# Substitutions in an antibody Fv directed at a LexA repressor DNA-binding domain-containing protein

Target sequence: MKAYKDQRYTRKQGQYLAFIYYYMKINKMAPSESDMAKYFEVASSTVHGMVRELKAKKLIKSEAGKARSIQLMISRDELPDLE

Starting Fv: VH: EVQLVESGGGLVQPGGSLRLSCAASGFTLSKYSLNWVRQAPGKGLEWVGEIRAKKFGGTTHYAESVKGRFTISRDDSKNSLYLQMNSLKTEDTAVYYCARGYRFRINNVLIPTAFEPWGQGTTVTVSS VL: DIVMTQTPLSLSVTPGQPASISCKSSQSVTKNFDIDFLNWVLQKPGQSPQRLIYEASNRESGVPDRFSGSGSGTDFTLKISRVEAEDVGVYYCMQILSGVTFGQGTKLEIK

The target is a bacterial LexA repressor DNA-binding domain-containing protein. All structures and binding effects here are model predictions and may differ from what experiments would show. Binder residues carry the prefix H: (heavy chain) or L: (light chain), target residues have no prefix, and numbering is sequential along each chain.

The site combines a helical surface, bearing Phe19, Tyr22, Tyr23, Lys25, Ile26 and Asn27, with the largely acidic C-terminal stretch from Arg76 to Glu83. In the starting complex, CDR-H3 spans both, CDR-L1 lies against the helix, and CDR-L2 and nearby framework residues meet Tyr22 and both ends of the target chain.

## Round 1: H:Asn107Ser

H:Asn107, in CDR-H3, rests against Asn27 and hydrogen-bonds to it. With serine here, the Fv is predicted to bind the target more strongly, and this variant becomes the current lead. Serine keeps the hydrogen bond without the packing, while contact with Tyr39 passes from H:Phe104 to H:Ile106. The shorter side chain may let the loop settle more comfortably in this background.

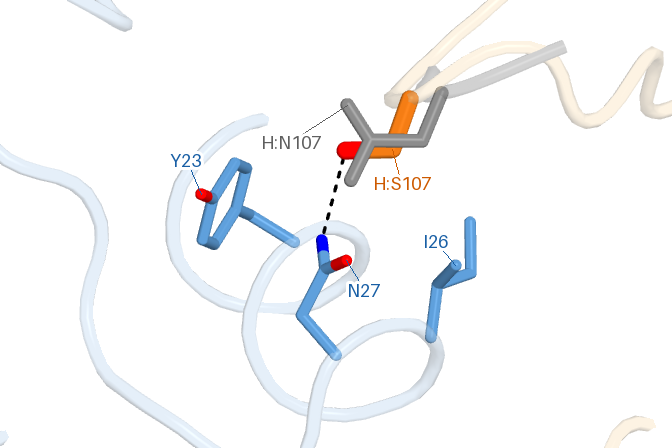
H:Asn107Ser, with the old side chain in gray, the new one in orange, and target residues Tyr23, Ile26 and Asn27 in blue. The close-ups each come from a single predicted structure, whose polar contacts are dashed; the discussion ignores those that don't recur across predictions.

## Round 2: L:Phe33Glu

L:Phe33, in CDR-L1, lies against Lys25 and Ile26. The glutamate variant is predicted to bind worse and is set aside. Glutamate makes no lasting contact, and packing of L:Ile35 on Tyr22 and H:Ile106 on Tyr39 is lost, although L:Asn32 gains hydrogen bonds to Ile26 and Lys28. A carboxylate is probably a poor cover for the nonpolar Ile26, even with lysines nearby.

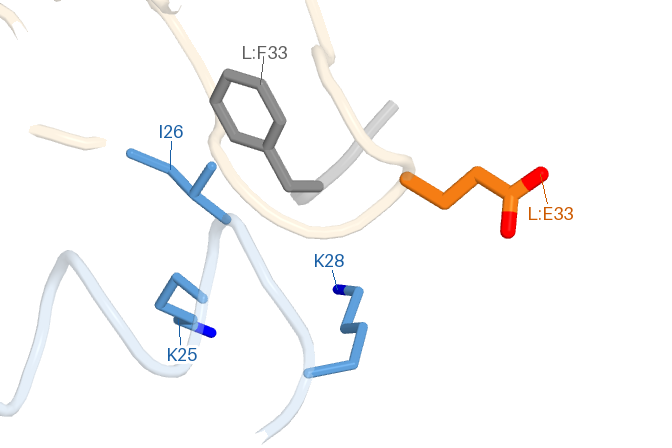
L:Phe33Glu with target residues Lys25, Ile26 and Lys28.

## Round 3: H:Phe104Met and L:Ser61Arg

H:Phe104, in CDR-H3, packs against Tyr22 and Leu82, while L:Ser61, in CDR-L2, grazes Ala3. In predicted binding, the advantage goes to the current lead, which is retained. The variant's pose shifts, with methionine only brushing Tyr39 and Glu83, and arginine skimming Lys2 and Gln7. Loss of the aromatic bridge between helix and tail is a plausible cause, but the two substitutions are not separated.

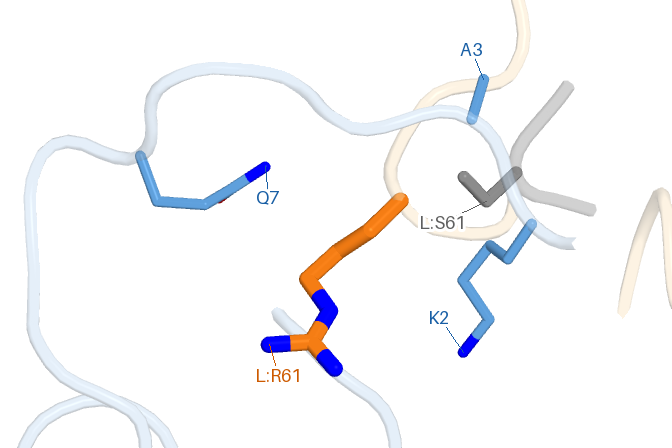
L:Ser61Arg with target residues Lys2, Ala3 and Gln7.

## Round 4: H:Ser107Leu and L:Asn58Tyr

H:Ser107 hydrogen-bonds to Asn27, and L:Asn58, in CDR-L2, lightly contacts Arg76 and Asp77. With both substitutions, the Fv is expected to bind less strongly, so neither is kept. Leucine packs against Tyr23 and Asn27, and tyrosine against Arg76 and Asp77, but the Asn27 hydrogen bond and the contact of H:Ile106 with Tyr39 disappear. The added bulk may not repay those losses, and either substitution could be responsible.

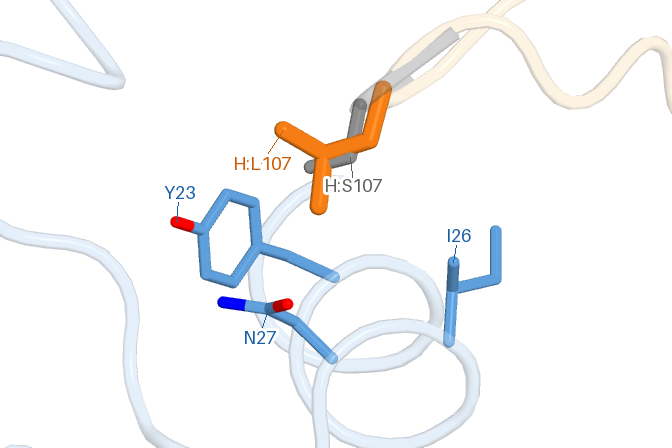
H:Ser107Leu with target residues Tyr23, Ile26 and Asn27.

## Round 5: H:Tyr102Ser

H:Tyr102, in CDR-H3, lies against Leu82 and Glu83 and hydrogen-bonds to the Glu83 backbone. The serine variant is predicted to bind far better and becomes the current lead. Serine bonds to the Leu82 backbone, H:Tyr32 of CDR-H1 gains packing and a hydrogen bond with Glu83, and L:Tyr54 bonds to the Arg76 backbone. Removing the large ring probably gives the target's tail room to seat against both chains.

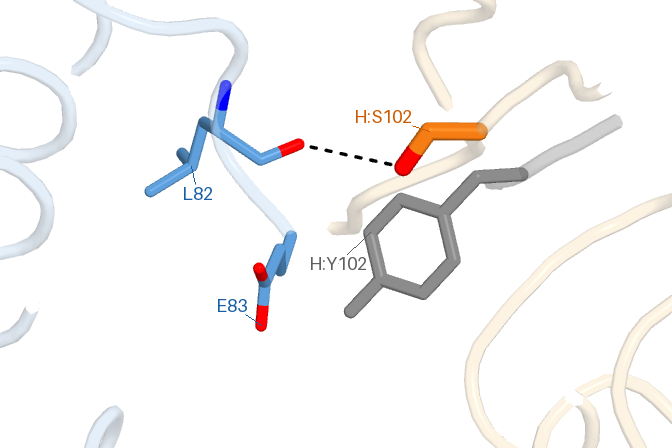
H:Tyr102Ser with target residues Leu82 and Glu83.

## Round 6: H:Gly101Gln and H:Glu116Asn

H:Gly101 and H:Glu116 sit near opposite ends of CDR-H3, and neither has a stable target contact. The computed comparison favors the variant, and both substitutions join the current lead. The new residues also stay clear of the target, so contacts do not explain the gain. Replacing glycine could stiffen the loop, or removing a charge could alter its base, but neither substitution is tested alone.

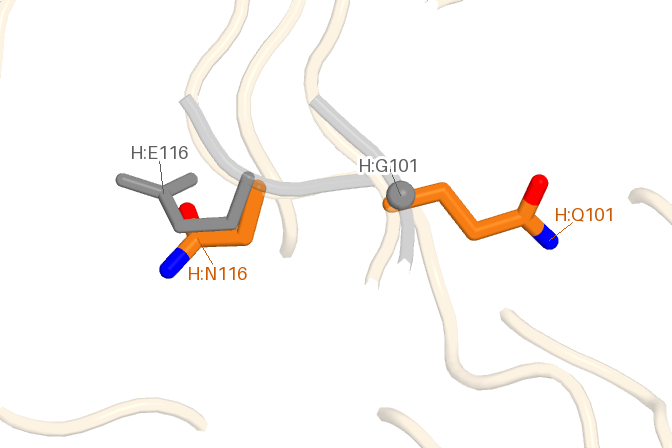
H:Gly101Gln and H:Glu116Asn, with no target residue close enough to be drawn.

## Round 7: H:Ile111Met and L:Phe33Tyr

H:Ile111, in CDR-H3, grazes Ile26, while L:Phe33 packs against it. With methionine and tyrosine in their places, the Fv is predicted to bind about as strongly, and the current lead stands. Both contacts persist. Set beside the glutamate variant, this suggests that the ring at L:33 does the useful work and an added hydroxyl is tolerated.

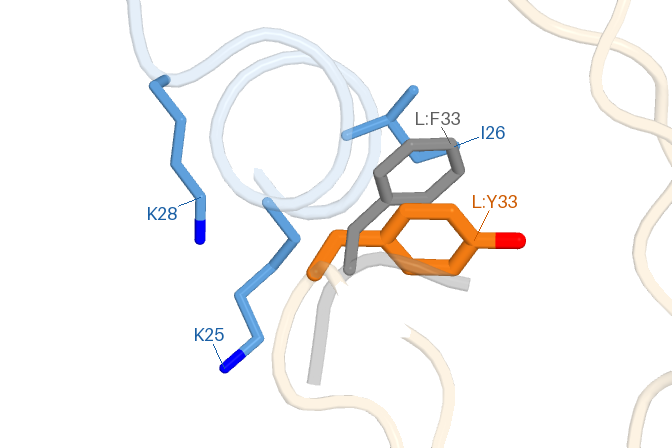
L:Phe33Tyr with target residues Lys25, Ile26 and Lys28.

## Round 8: H:Lys31Thr

H:Lys31, in CDR-H1, forms a salt bridge with Glu83. The threonine variant is modelled to bind about as well and is not adopted. Threonine has no persistent target contact. The salt bridge apparently adds little, as is common when water competes for both charges.

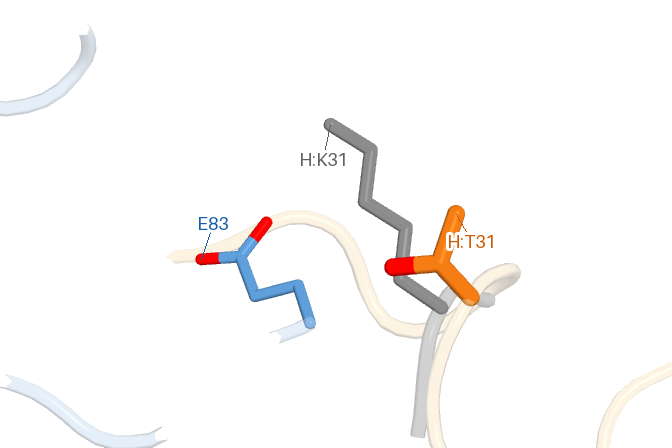
H:Lys31Thr with target residue Glu83.

## Round 9: H:Arg105Glu

H:Arg105, in CDR-H3, makes only glancing contact with Tyr39. Predicted binding after the charge reversal is a tie, leaving the current lead in place. Glutamate has the same marginal contact, suggesting that this side chain lies too far from the target for its charge to matter much.

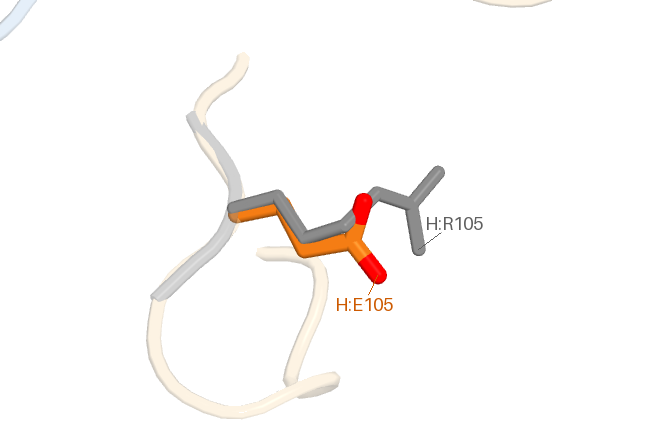
H:Arg105Glu, with no target residue near enough to be shown.

## Round 10: L:Ser61Gly

In the current lead, L:Ser61 brushes Lys2 and Tyr4. With glycine here, the Fv is expected to bind about as strongly, and serine is retained. Glycine makes no steady contact, so these light touches on the target's N-terminus probably contribute little.

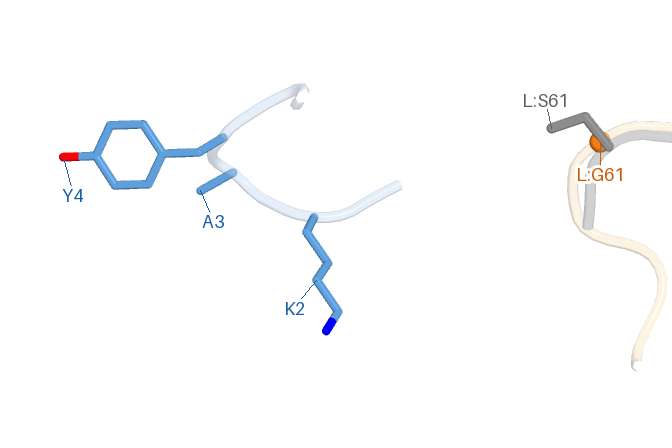
L:Ser61Gly with target residues Lys2, Ala3 and Tyr4.

## Round 11: L:Glu55His

L:Glu55, in CDR-L2, packs against and hydrogen-bonds to Tyr22 while forming a salt bridge with Arg76. The histidine variant is predicted to bind worse and is dropped. Histidine preserves the Tyr22 contacts but loses the salt bridge. The pose shifts, and although L:Tyr54 gains Asp81, H:Tyr32 releases Glu83 and H:Ser102 loses its bond to Leu82. The carboxylate likely helps align the interface by linking Tyr22 and Arg76.

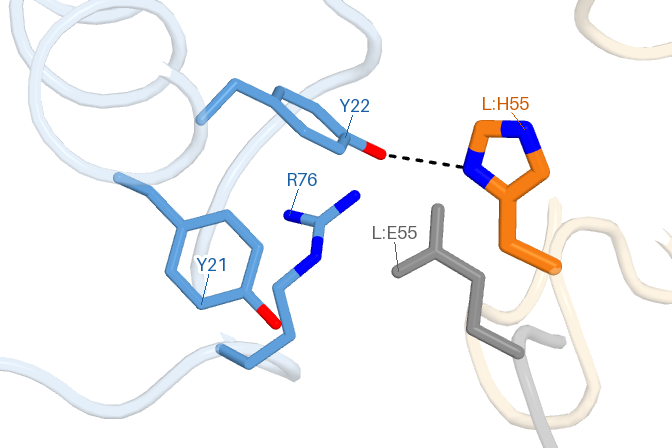
L:Glu55His with target residues Tyr21, Tyr22 and Arg76.

## Round 12: L:Arg59Glu

L:Arg59, in CDR-L2, just reaches Asp77. The glutamate variant ties with the current lead in computed binding and is not carried forward. It grazes both Lys2 and Asp77, probably too loosely for attraction or repulsion to count.

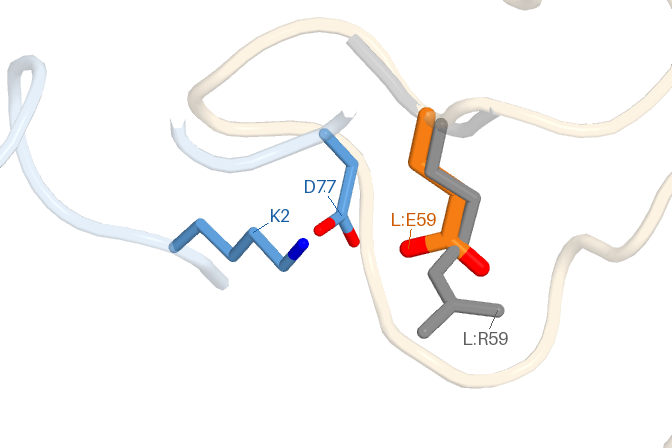
L:Arg59Glu with target residues Lys2 and Asp77.

## Round 13: H:Phe104Val and L:Tyr54Gln

H:Phe104 bridges Tyr22 and Leu82, while the framework residue L:Tyr54 packs against Arg76 and hydrogen-bonds to its side chain and backbone. With both replaced, the Fv is predicted to bind less strongly, and the current lead stays. Valine reaches only Leu82, glutamine bonds to Asp81 instead of Arg76, and H:Tyr32 loses Glu83. The shortened reach at H:104 is a likely contributor, although this pair does not isolate it.

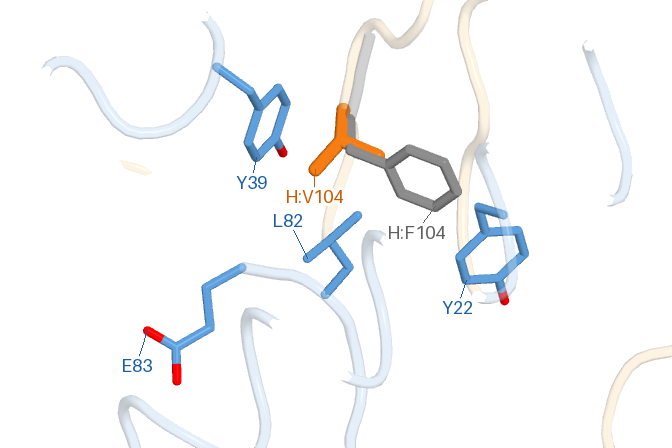
H:Phe104Val with target residues Tyr22, Tyr39, Leu82 and Glu83.

## Round 14: L:Arg59Val

Here L:Arg59, with its slight contact to Asp77, gives way to a small nonpolar residue. The variant is predicted to bind about as well and is not adopted. Valine also skims Asp77. Since positive, negative and nonpolar side chains fare alike, this position appears peripheral.

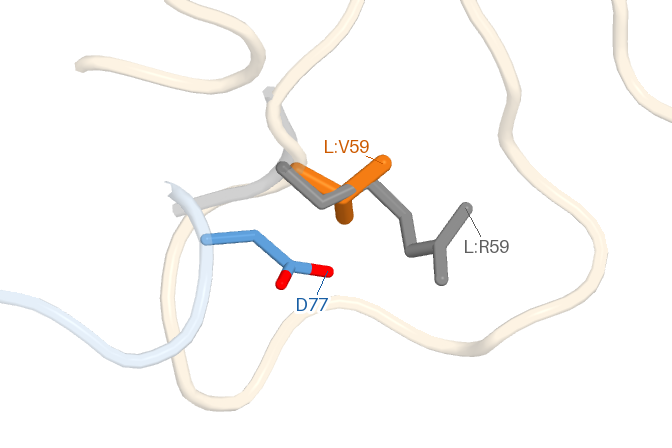
L:Arg59Val with target residue Asp77.

## Round 15: H:Ser107Asn and L:Asp34Gly

H:Ser107 hydrogen-bonds to Asn27. L:Asp34, in CDR-L1, bonds to Lys25 through its own backbone and forms a salt bridge with Lys28. The modelled comparison is a tie, and the current lead is kept. Asparagine maintains the Asn27 bond, glycine merely brushes Lys25, H:Ile111 packs against Ile26, and H:Lys31 approaches the like-charged Arg11. Serine's advantage in round 1 may depend on the background, or the two substitutions may offset each other.

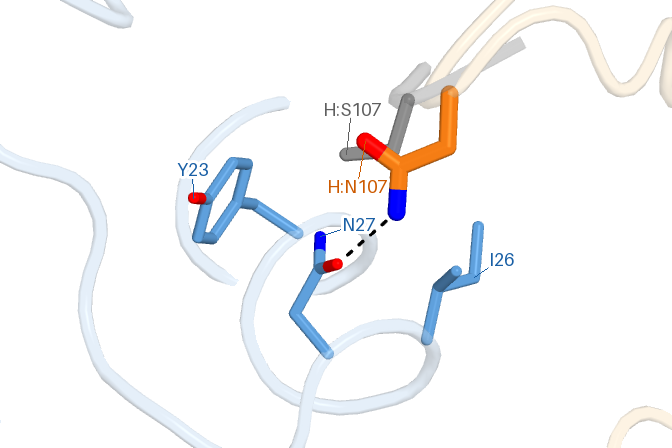
H:Ser107Asn with target residues Tyr23, Ile26 and Asn27.

## Round 16: H:Phe104Ile

H:Phe104, packed against Tyr22 and Leu82, is now replaced on its own. With isoleucine here, the Fv is predicted to bind far less strongly, so phenylalanine stays. Isoleucine still touches both partners, while H:Tyr32 loses its hydrogen bond to Glu83 and H:Ile111 gains packing on Ile26. These changes hardly explain so large a drop. A flat aromatic ring may fill this space in a way that aliphatic chains cannot, consistent with the methionine and valine variants.

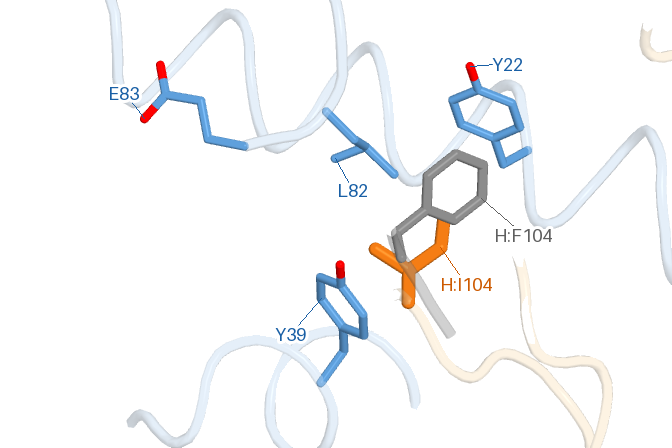
H:Phe104Ile with target residues Tyr22, Tyr39, Leu82 and Glu83.

## Round 17: H:Ile111Met and L:Glu60Gln

H:Ile111 lightly contacts Ile26, and L:Glu60, in CDR-L2, has no regular partner on the target. The double variant is expected to bind about as well and is not kept. Methionine grazes Ile26 and glutamine stays unengaged, which fits a minor role for both positions.

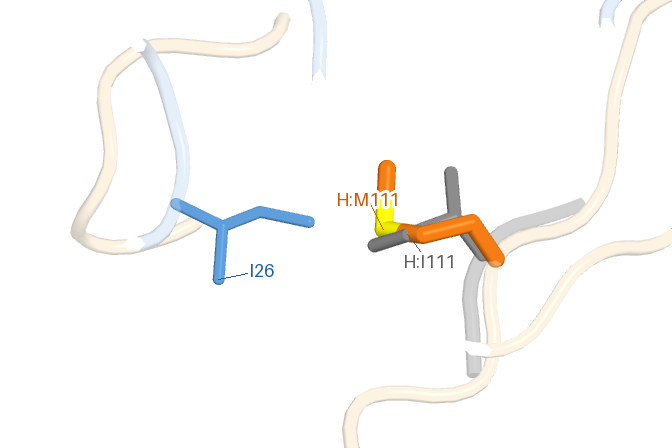
H:Ile111Met with target residue Ile26.

## Round 18: L:Tyr54Asn

L:Tyr54 holds Arg76 through packing and hydrogen bonds. In predicted binding, the asparagine variant draws level with the current lead, which is retained. Asparagine only brushes Arg76 and Asp81, but L:Arg59 gains a salt bridge with Asp77 that may compensate. This tolerance also points toward H:Phe104Val as the costlier substitution in round 13.

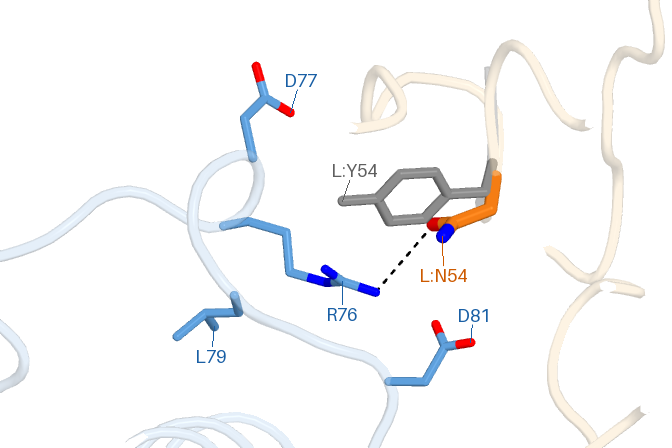
L:Tyr54Asn with target residues Arg76, Asp77, Leu79 and Asp81.

## The final design

Best design of the series: VH: EVQLVESGGGLVQPGGSLRLSCAASGFTLSKYSLNWVRQAPGKGLEWVGEIRAKKFGGTTHYAESVKGRFTISRDDSKNSLYLQMNSLKTEDTAVYYCARQSRFRISNVLIPTAFNPWGQGTTVTVSS VL: DIVMTQTPLSLSVTPGQPASISCKSSQSVTKNFDIDFLNWVLQKPGQSPQRLIYEASNRESGVPDRFSGSGSGTDFTLKISRVEAEDVGVYYCMQILSGVTFGQGTKLEIK

This Fv carries H:Gly101Gln, H:Tyr102Ser, H:Asn107Ser and H:Glu116Asn, all in CDR-H3, and is predicted to bind far better than the starting design. Its interface is modelled with confidence.

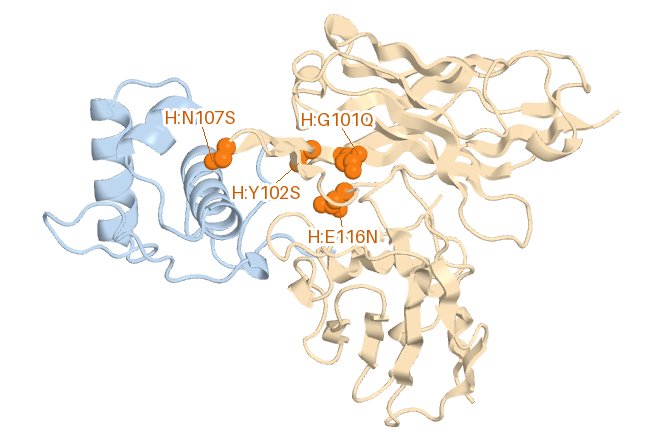
The whole final complex, with the target in pale blue, the binder in pale orange, and side chains that differ from the start as orange spheres.

## What the target wants from a binder

The predictions favor a binder that grips the helix around Tyr22 and the C-terminal tail together. They prefer phenylalanine at H:104, against Tyr22 and Leu82, and glutamate at L:55, linking Tyr22 to Arg76. An aromatic ring at L:33 covers Ile26. H:Ile106 packs broadly across the helix, H:Tyr32 holds Glu83 and L:Arg51 pairs with Asp81, although none of these three is tested by substitution.

Small polar residues are favored beside this core. Serine at H:102, bonded to the Leu82 backbone, gives the largest predicted gain, and H:107 suits a compact hydrogen-bonding partner for Asn27, with serine preferred to asparagine when compared alone. H:Gln101 and H:Asn116 are favored as a pair despite making no steady target contact.

The predictions argue against an aliphatic residue at H:104, tyrosine's bulk at H:102, a carboxylate at L:33 and loss of the L:55 salt bridge. Single substitutions at H:31, H:105, L:54, L:59 and L:61 leave computed binding about the same, as do the paired changes involving H:111 and L:60. Fit at the core appears to matter more than extra contacts or charges at the rim.